Minibinder design against a pentapeptide repeat protein

The target is a pentapeptide repeat-containing protein from Ktedonobacteraceae.

Target sequence: MATHALPTPFVQDHAHYSQFILAREELSGQVAEHVHLDQLLLKRVKLSESQFELIRLEDCRLESTELAGAQWQQASFDRIEFRSCFLMGFQANESRLHDVVFQDCKLNLAQFRFAKFRAVRFEDCDLSEADFQGSDLTGVVFERCRLRGVQFSGARLKGARIAGCEIEGLHISANDLQGLVIDPMQALALVQVLGVNVEWSYGNPKTDELI

Starting binder sequence: METYVFPLNGRLFVLTVDDDDPDDPSVSILDPDTYQLVKPEAAVVDDDYVVARIKIDGKPPDVVTFRRR

The two are predicted to dock like this:
Amino acid sequence: MATHALPTPFVQDHAHYSQFILAREELSGQVAEHVHLDQLLLKRVKLSESQFELIRLEDCRLESTELAGAQWQQASFDRIEFRSCFLMGFQANESRLHDVVFQDCKLNLAQFRFAKFRAVRFEDCDLSEADFQGSDLTGVVFERCRLRGVQFSGARLKGARIAGCEIEGLHISANDLQGLVIDPMQALALVQVLGVNVEWSYGNPKTDELI
Amino acid sequence: METYVFPLNGRLFVLTVDDDDPDDPSVSILDPDTYQLVKPEAAVVDDDYVVARIKIDGKPPDVVTFRRR
Repeated sequence: MATHALPTPFVQDHAHYSQFILAREELSGQVAEHVHLDQLLLKRVKLSESQFELIRLEDCRLESTELAGAQWQQASFDRIEFRSCFLMGFQANESRLHDVVFQDCKLNLAQFRFAKFRAVRFEDCDLSEADFQGSDLTGVVFERCRLRGVQFSGARLKGARIAGCEIEGLHISANDLQGLVIDPMQALALVQVLGVNVEWSYGNPKTDELI
Repeated sequence: METYVFPLNGRLFVLTVDDDDPDDPSVSILDPDTYQLVKPEAAVVDDDYVVARIKIDGKPPDVVTFRRR
């Protein structure tokens, strides 16, 4: 697969880009809709604050790519790898993700409201303050992730796995817990999120004990 | 200390990042109506970006992103 520059210095509406390596391109703030990325490798591309509504990615890998504040609303992702990407404030509301892996990514404050996830994994990611409100996360795996302050209200979490993740301050209701896979220490944290007061029977070993 | 000016709802907001304490960087927003510094709902400060979620007067929170330098 050969490295190519884009045909133009900007991303075009309805463009189909296929079967090459895009490296070190500066594309921050670009605006386009209905873009299709097919069989691409993106290496160290800058796409921060890009606005690609209805973008479709198929058979792509993004490595060390900057997507901070990008707005990829209603996107479609099929067979995608994000490796060591910077996705702080990334927005993919109402998107569909099938067969996607996020590895070693920064996803702080990212938004996936009402998105649908199938066969998706987040590994070694920082998702602190990310927003999954109303999303379908059935069977999604979070492995070694920071999930501090994540919004799960209205999300479907049946079969989803968060065991071993940092979950302090989650926003979640009792109705959202059905089928969620957790570890024992997370159970203590979750009851407190639901408003249950935790008290030690023979005095508190520490007044500020953390879970 | 870093300062970013950005338009929102037809007004100019000022975001200030103070990372003198690398373990506790702080982000503040100058309210254009009161001229008081307020805290964002959430923020992340990293080497290259500042991202903050800002609550505005009964509107859904808005997330702003700045490249540092």

All structures, and all judgments of whether a replacement strengthens, weakens or preserves binding, are computed rather than measured.

Trial 1 makes the binder replacements F6->K in strand 1 and L15->A in strand 2, where neither old residue has a steady target contact. At a quick pass, the pair seems to help predicted binding. K6 forms a salt bridge with target E49, as does binder R67, while binder Y49 loses contact with target E66 and M88. Charge pairing is the likely gain, though the replacements are not tested apart. This design becomes the baseline.

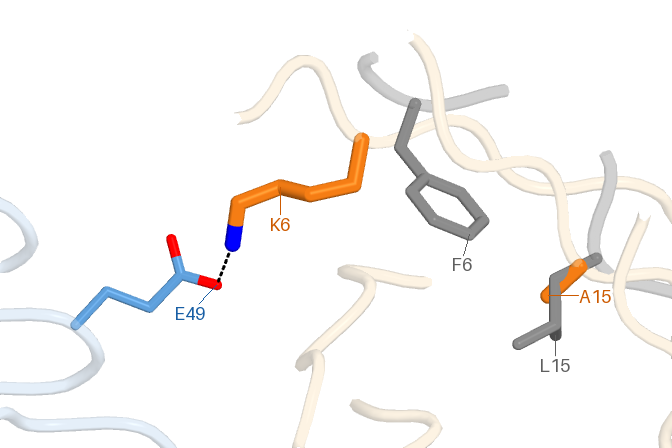
F6->K and L15->A with target E49, showing old side chains in gray, new ones in orange and the target in blue. Throughout, dashed lines are the polar contacts of just the one model drawn; a bond that most other predictions lack is treated as absent in the text.

Trial 2 makes Y4->F in strand 1, at a tyrosine with no lasting target contact. Compared with the baseline, the variant shows no real change in predicted affinity. F4 also stays off the target, and binder Y49 regains its hydrogen bond to target E66 without evident benefit. The baseline stands.

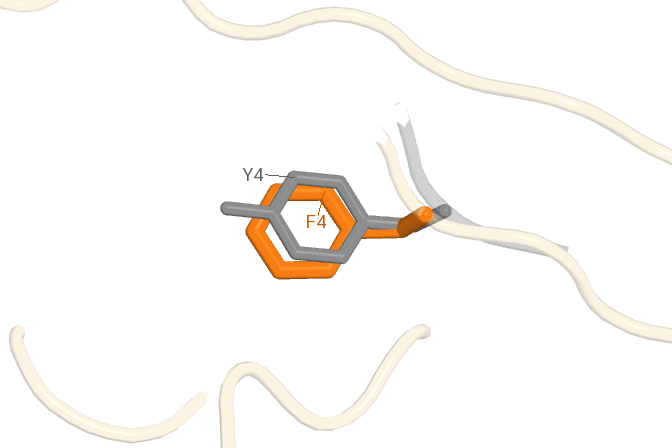
Y4->F, with no target residue close enough to draw.

Trial 3 combines A42->S in strand 5 with V63->R in strand 7. A42 rests against target E129, and V63 grazes target G89, Q91, L109 and Q111. Here predicted binding is greatly diminished, and both are dropped. The variant cannot be placed reliably, so its contacts are unknown. Arginine may be too long for the space at 63, or serine may suit the packing at 42 less well.

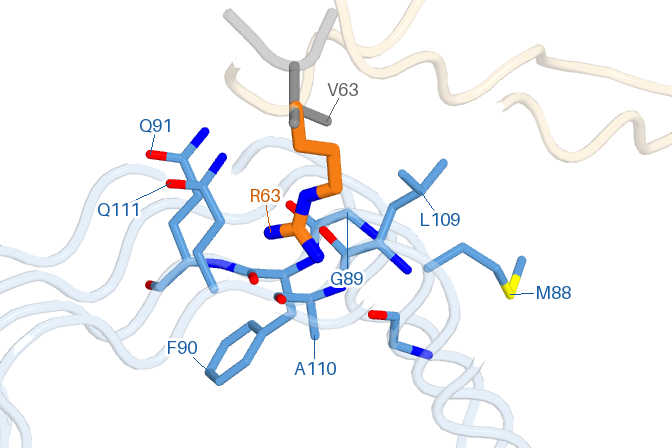
V63->R laid onto the baseline's pose, among target residues including G89, Q91, L109 and Q111.

Trial 4 pairs Y49->Q in strand 6 with V63->H. Binder Y49 lies against target S48 and A68 and hydrogen-bonds to S48, while V63 brushes the patch around target L109. The variant's predicted affinity sinks far below the baseline, which is kept. No dependable bound structure emerges. Lost aromatic packing at 49 and a bulkier, more polar residue at 63 are both plausible causes.

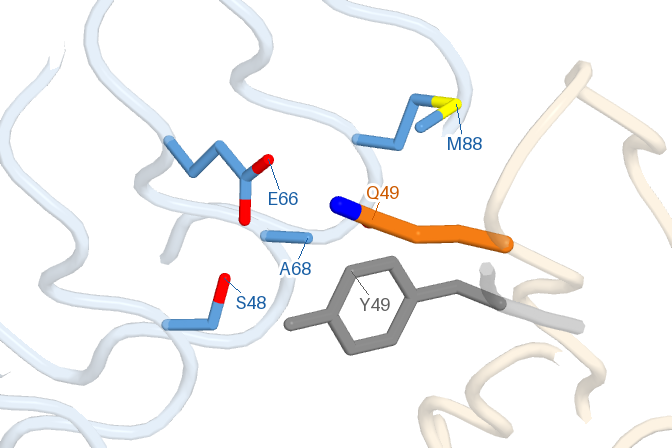
Y49->Q with target S48, E66, A68 and M88.

Trial 5 makes D46->H in strand 5, where the aspartate only skims target M88. The replacement seems to help predicted binding and joins the baseline. H46 hydrogen-bonds to target E66 and lies against target F86 and M88. Its ring probably suits this mixed patch, covering hydrophobic surface while removing a negative charge near a glutamate. Elsewhere, binder Y49 trades its hydrogen bond to target S48 for packing against target E49, binder R53 loses a hydrogen bond to the backbone of target E129, and binder D47 takes over from D48 as the acid near target E66.

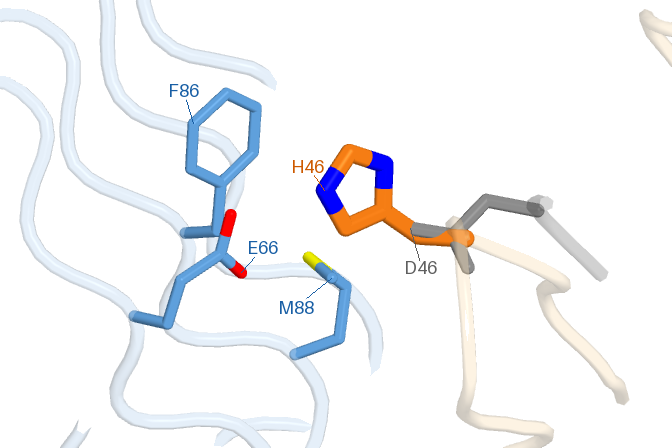
D46->H with target E66, F86 and M88.

Trial 6 makes V45->I in strand 5, at a valine that does not engage the target. Against the baseline, modelled affinity is about the same, and the replacement is not kept. I45 finds no partner either. Side chains alternate along a strand, so it probably points away from the face that binder V44 and H46 present to the target.

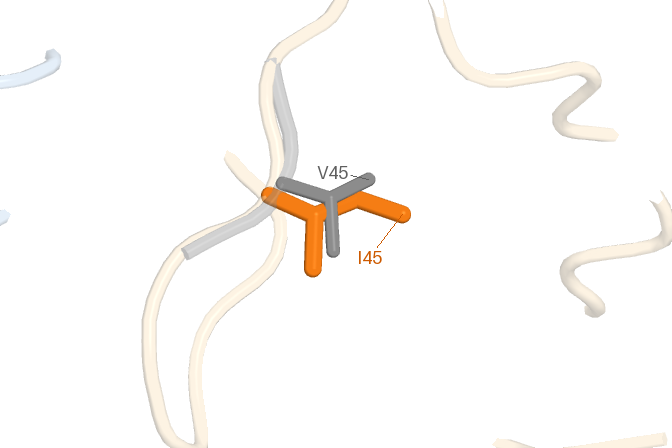
V45->I, with no target residue in range.

Trial 7 examines K6->R with Y49->N. K6 pairs with target E49, and binder Y49 covers target S48, E49 and A68. Computed binding is diminished, so the baseline stays. R6 keeps the salt bridge, but N49 reaches only target A68, and binder T65 comes off target G69. With the charge pair preserved, the smaller side chain at 49 is the likelier cause.

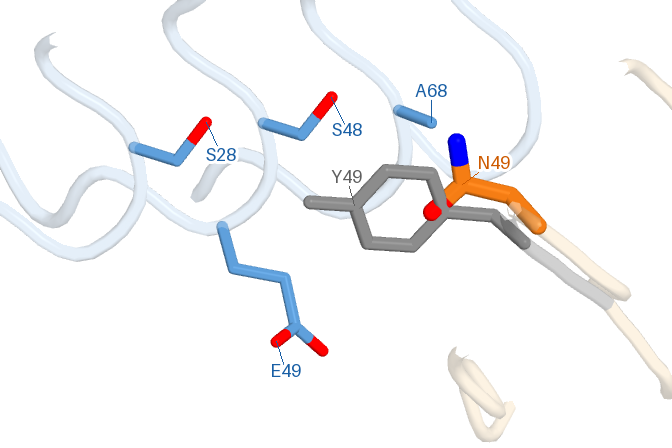
Y49->N with target S28, S48, E49 and A68.

Trial 8 makes V50->L in strand 6 and K55->R in a loop, neither residue having a steady target contact. The variant's predicted affinity rises above the baseline, and both replacements are carried forward. The new side chains also stay off the target, but binder D23 gains a salt bridge with target K106 while approaching the like-charged target D126. The effect may be indirect, and the contacts do not show how either replacement would produce it.

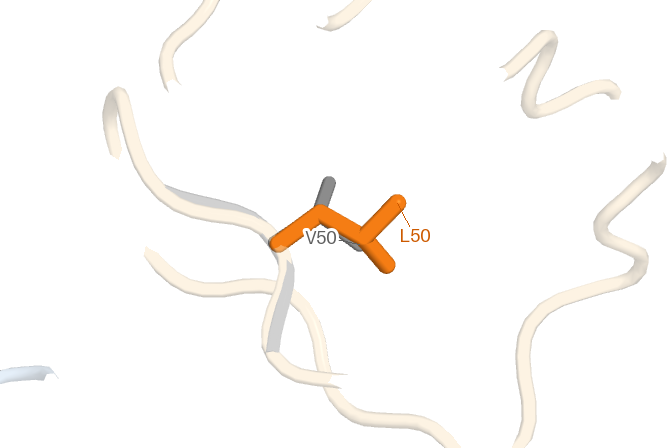
V50->L, with no target residue near enough to show.

Trial 9 combines K6->L with A52->L in strand 6. K6 has the salt bridge to target E49, and A52 lightly touches target L109. The pair seems to hurt predicted binding badly and is discarded. L6 has no steady contact, and L52 still only grazes L109. Binder D23 and H46 lose their bonds to target K106 and E66 respectively, while binder A42 meets target L109 and binder D48 nears the like-charged E66. Losing the positive charge probably matters, though added bulk at 52 may also shift the binder.

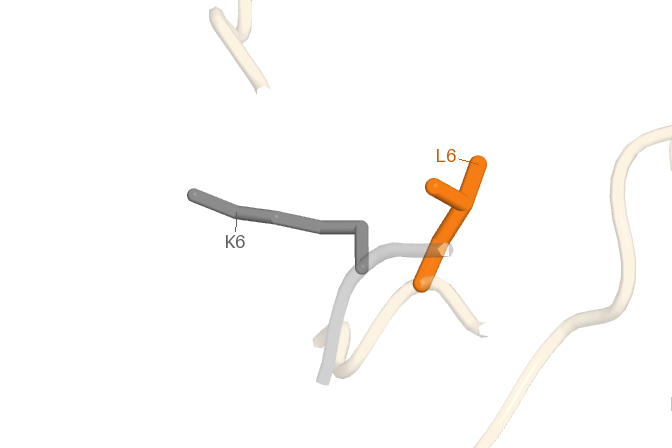
K6->L, with the old binder laid onto the new pose and no target residue in range.

Trial 10 makes V14->E in strand 2, at a valine outside the interface. Compared with the baseline, the variant shows essentially no change in expected affinity and is set aside. E14 has no steady target contact, which probably explains why the added charge matters little.

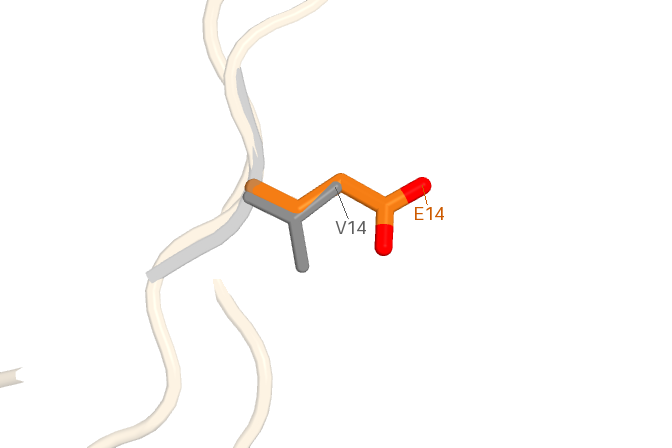
V14->E, with no target residue nearby.

Trial 11 examines A52->T, at the alanine that skims target L109. Predicted binding is largely unaffected, and the baseline holds. T52 touches L109 just as lightly. Binder D62 gains a hydrogen bond to target Q111 and a salt bridge with target R113, and binder V63 moves from target L109 to Q111. The contacts do not explain why these additions bring no gain.

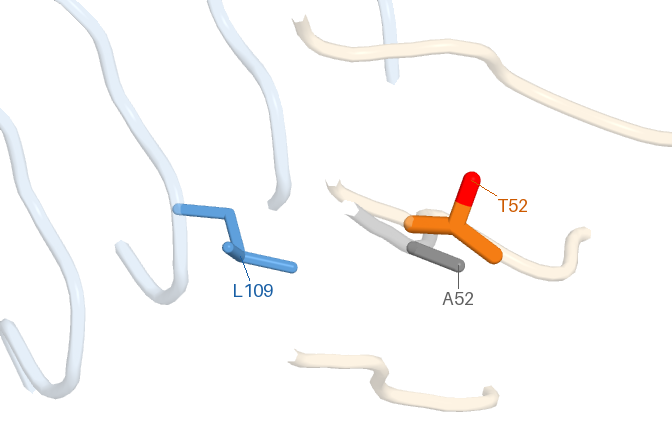
A52->T with target L109.

Trial 12 pairs T16->V in strand 2 with D47->G in a loop. T16 has no target partner, and D47 sits near the like-charged target E66. The variant's computed affinity stays about level with the baseline, so neither is kept. Neither new residue contacts the target, and binder H46 loses its hydrogen bond to E66. That loss may offset any relief from repulsion.

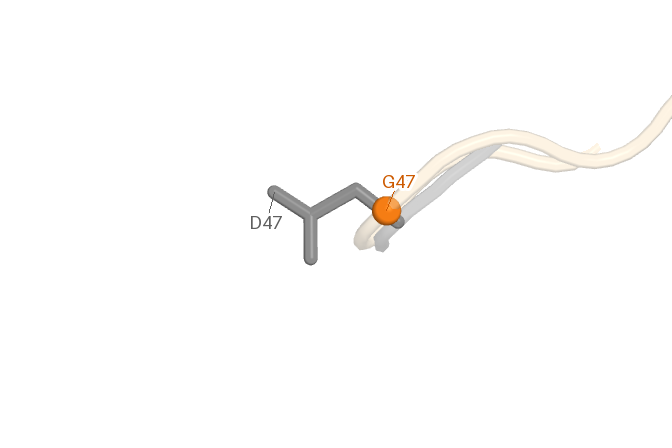
D47->G, with no target residue close enough to draw.

Trial 13 makes P7->I in strand 1 and P32->H in a loop, at prolines that do not engage the target. The pair seems neutral for predicted binding and is not adopted. I7 and H32 likewise stay clear, which is probably why they are tolerated.

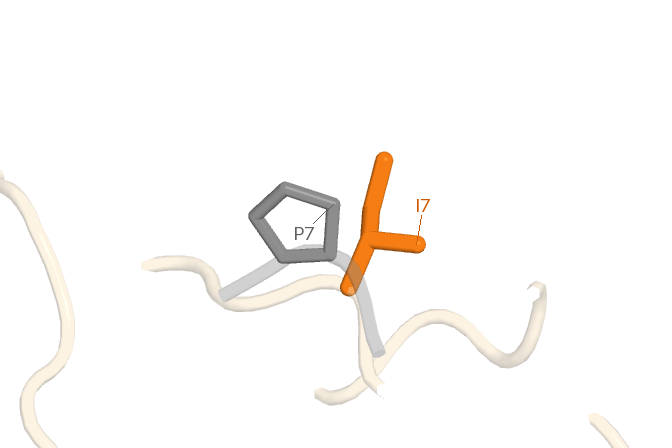
P7->I, with no target residue in range.

Trial 14 combines Y4->F with the loop replacement N9->D, both at residues without lasting target contacts. Relative to the baseline, modelled affinity is about unchanged, and both are left out. F4 and D9 gain no contacts, in keeping with the result for Y4->F alone.

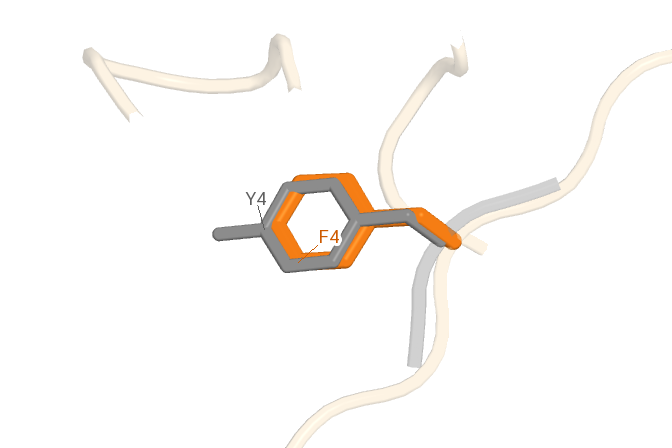
Y4->F, with no target residue nearby.

Trial 15 examines D24->N and P32->H, at loop residues off the interface. Expected binding is essentially unaffected, and the baseline remains. Neither new side chain finds the target, so the charge at 24 appears dispensable.

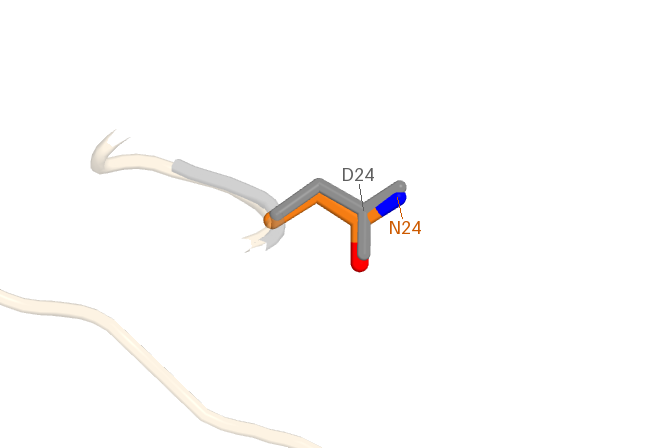
D24->N, with no target residue near enough to show.

Trial 16 makes Y49->D and R53->H in strand 6. Binder Y49 covers target S48, E49 and A68, while R53 lies along target L109 and forms a salt bridge with target E129. The variant's predicted affinity falls far below the baseline, and it is dropped. No reliable pose is available to inspect. Aspartate would replace an aromatic ring with a negative charge near target E49, and the shorter, mostly neutral histidine would probably lose the salt bridge.

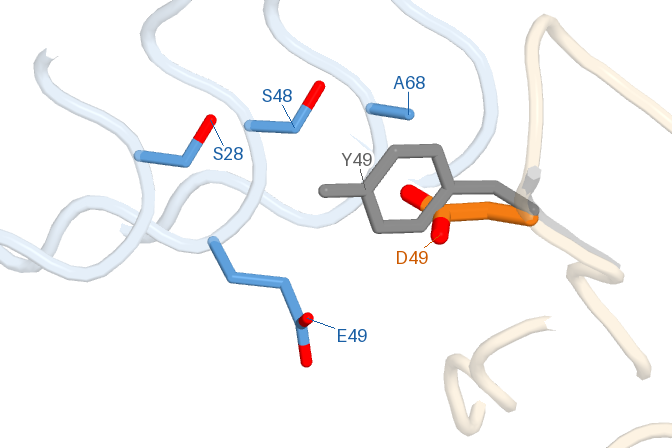
Y49->D laid onto the baseline's pose, with target S28, S48, E49 and A68.

Trial 17 pairs Y49->Q with R67->P in strand 7. Binder Y49 rests on target S48, E49 and A68, and R67 by now only brushes target E49. The pair seems to hurt predicted binding and is not kept. Q49 hardly reaches S48 and A68, and P67 has no steady contact. Among other shifts, binder H46 loses its hydrogen bond to target E66 and meets target K106, and binder V63 leaves target L109. Lost ring packing is again a likely cause, although proline may also disturb its strand.

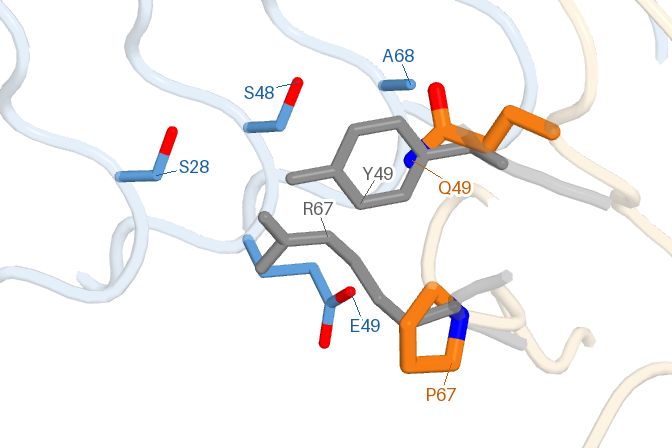
Y49->Q and R67->P with target S28, S48, E49 and A68.

Trial 18 makes the loop replacements D33->E and D47->G. D33 has no target partner, and D47 lies near target E66. Compared with the baseline, the variant shows no real change in predicted affinity, so neither is adopted. E33 and G47 make no steady contacts, and binder H46 loses its hydrogen bond to E66, suggesting the same trade as in trial 12.

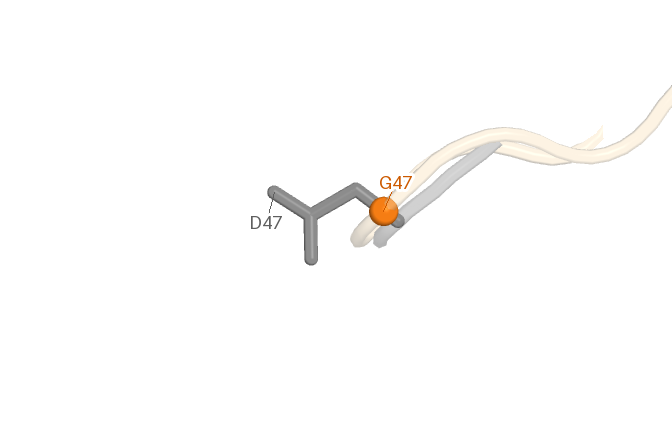
D47->G, with no target residue in range.

The best design carries F6->K, L15->A, D46->H, V50->L and K55->R. It is predicted to bind far better than the start, and its interface is modelled with confidence.

Final binder sequence: METYVKPLNGRLFVATVDDDDPDDPSVSILDPDTYQLVKPEAAVVHDDYLVARIRIDGKPPDVVTFRRR

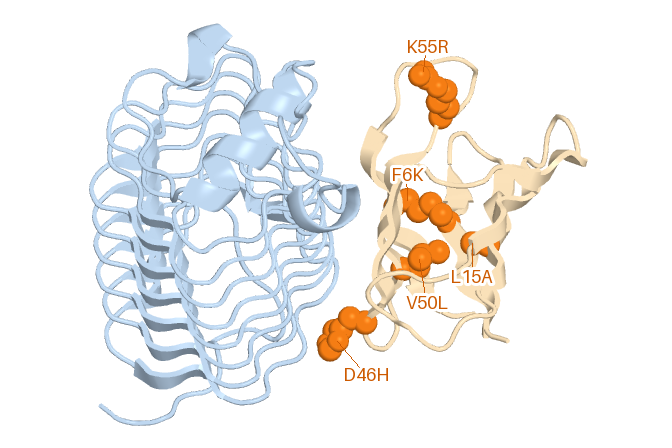
The final complex, with the target in pale blue, the binder in pale orange and side chains that differ from the start as orange spheres.

The predictions favor a binder whose strands cover the target's hydrophobic loop residues, with V44, V51 and V63 spread over target M88 and L109, and a small A42 against target E129. They favor histidine over aspartate at binder position 46, facing target F86, M88 and E66. They also favor keeping tyrosine at 49, over target S48, E49 and A68: every variant with a smaller polar residue there fares worse, though each carries a second replacement. Complementary charges surround this core, with binder K6 facing target E49, binder R53 facing target E129, and binder D23 facing target K106 and R146.

Besides losing the ring at 49, the binder changes to avoid are removing the positive charge at 6 or 53, placing large side chains at 52 or 63, serine at 42 and proline at 67, each on the evidence of paired replacements only. Replacements away from the interface mostly leave predicted binding where it is.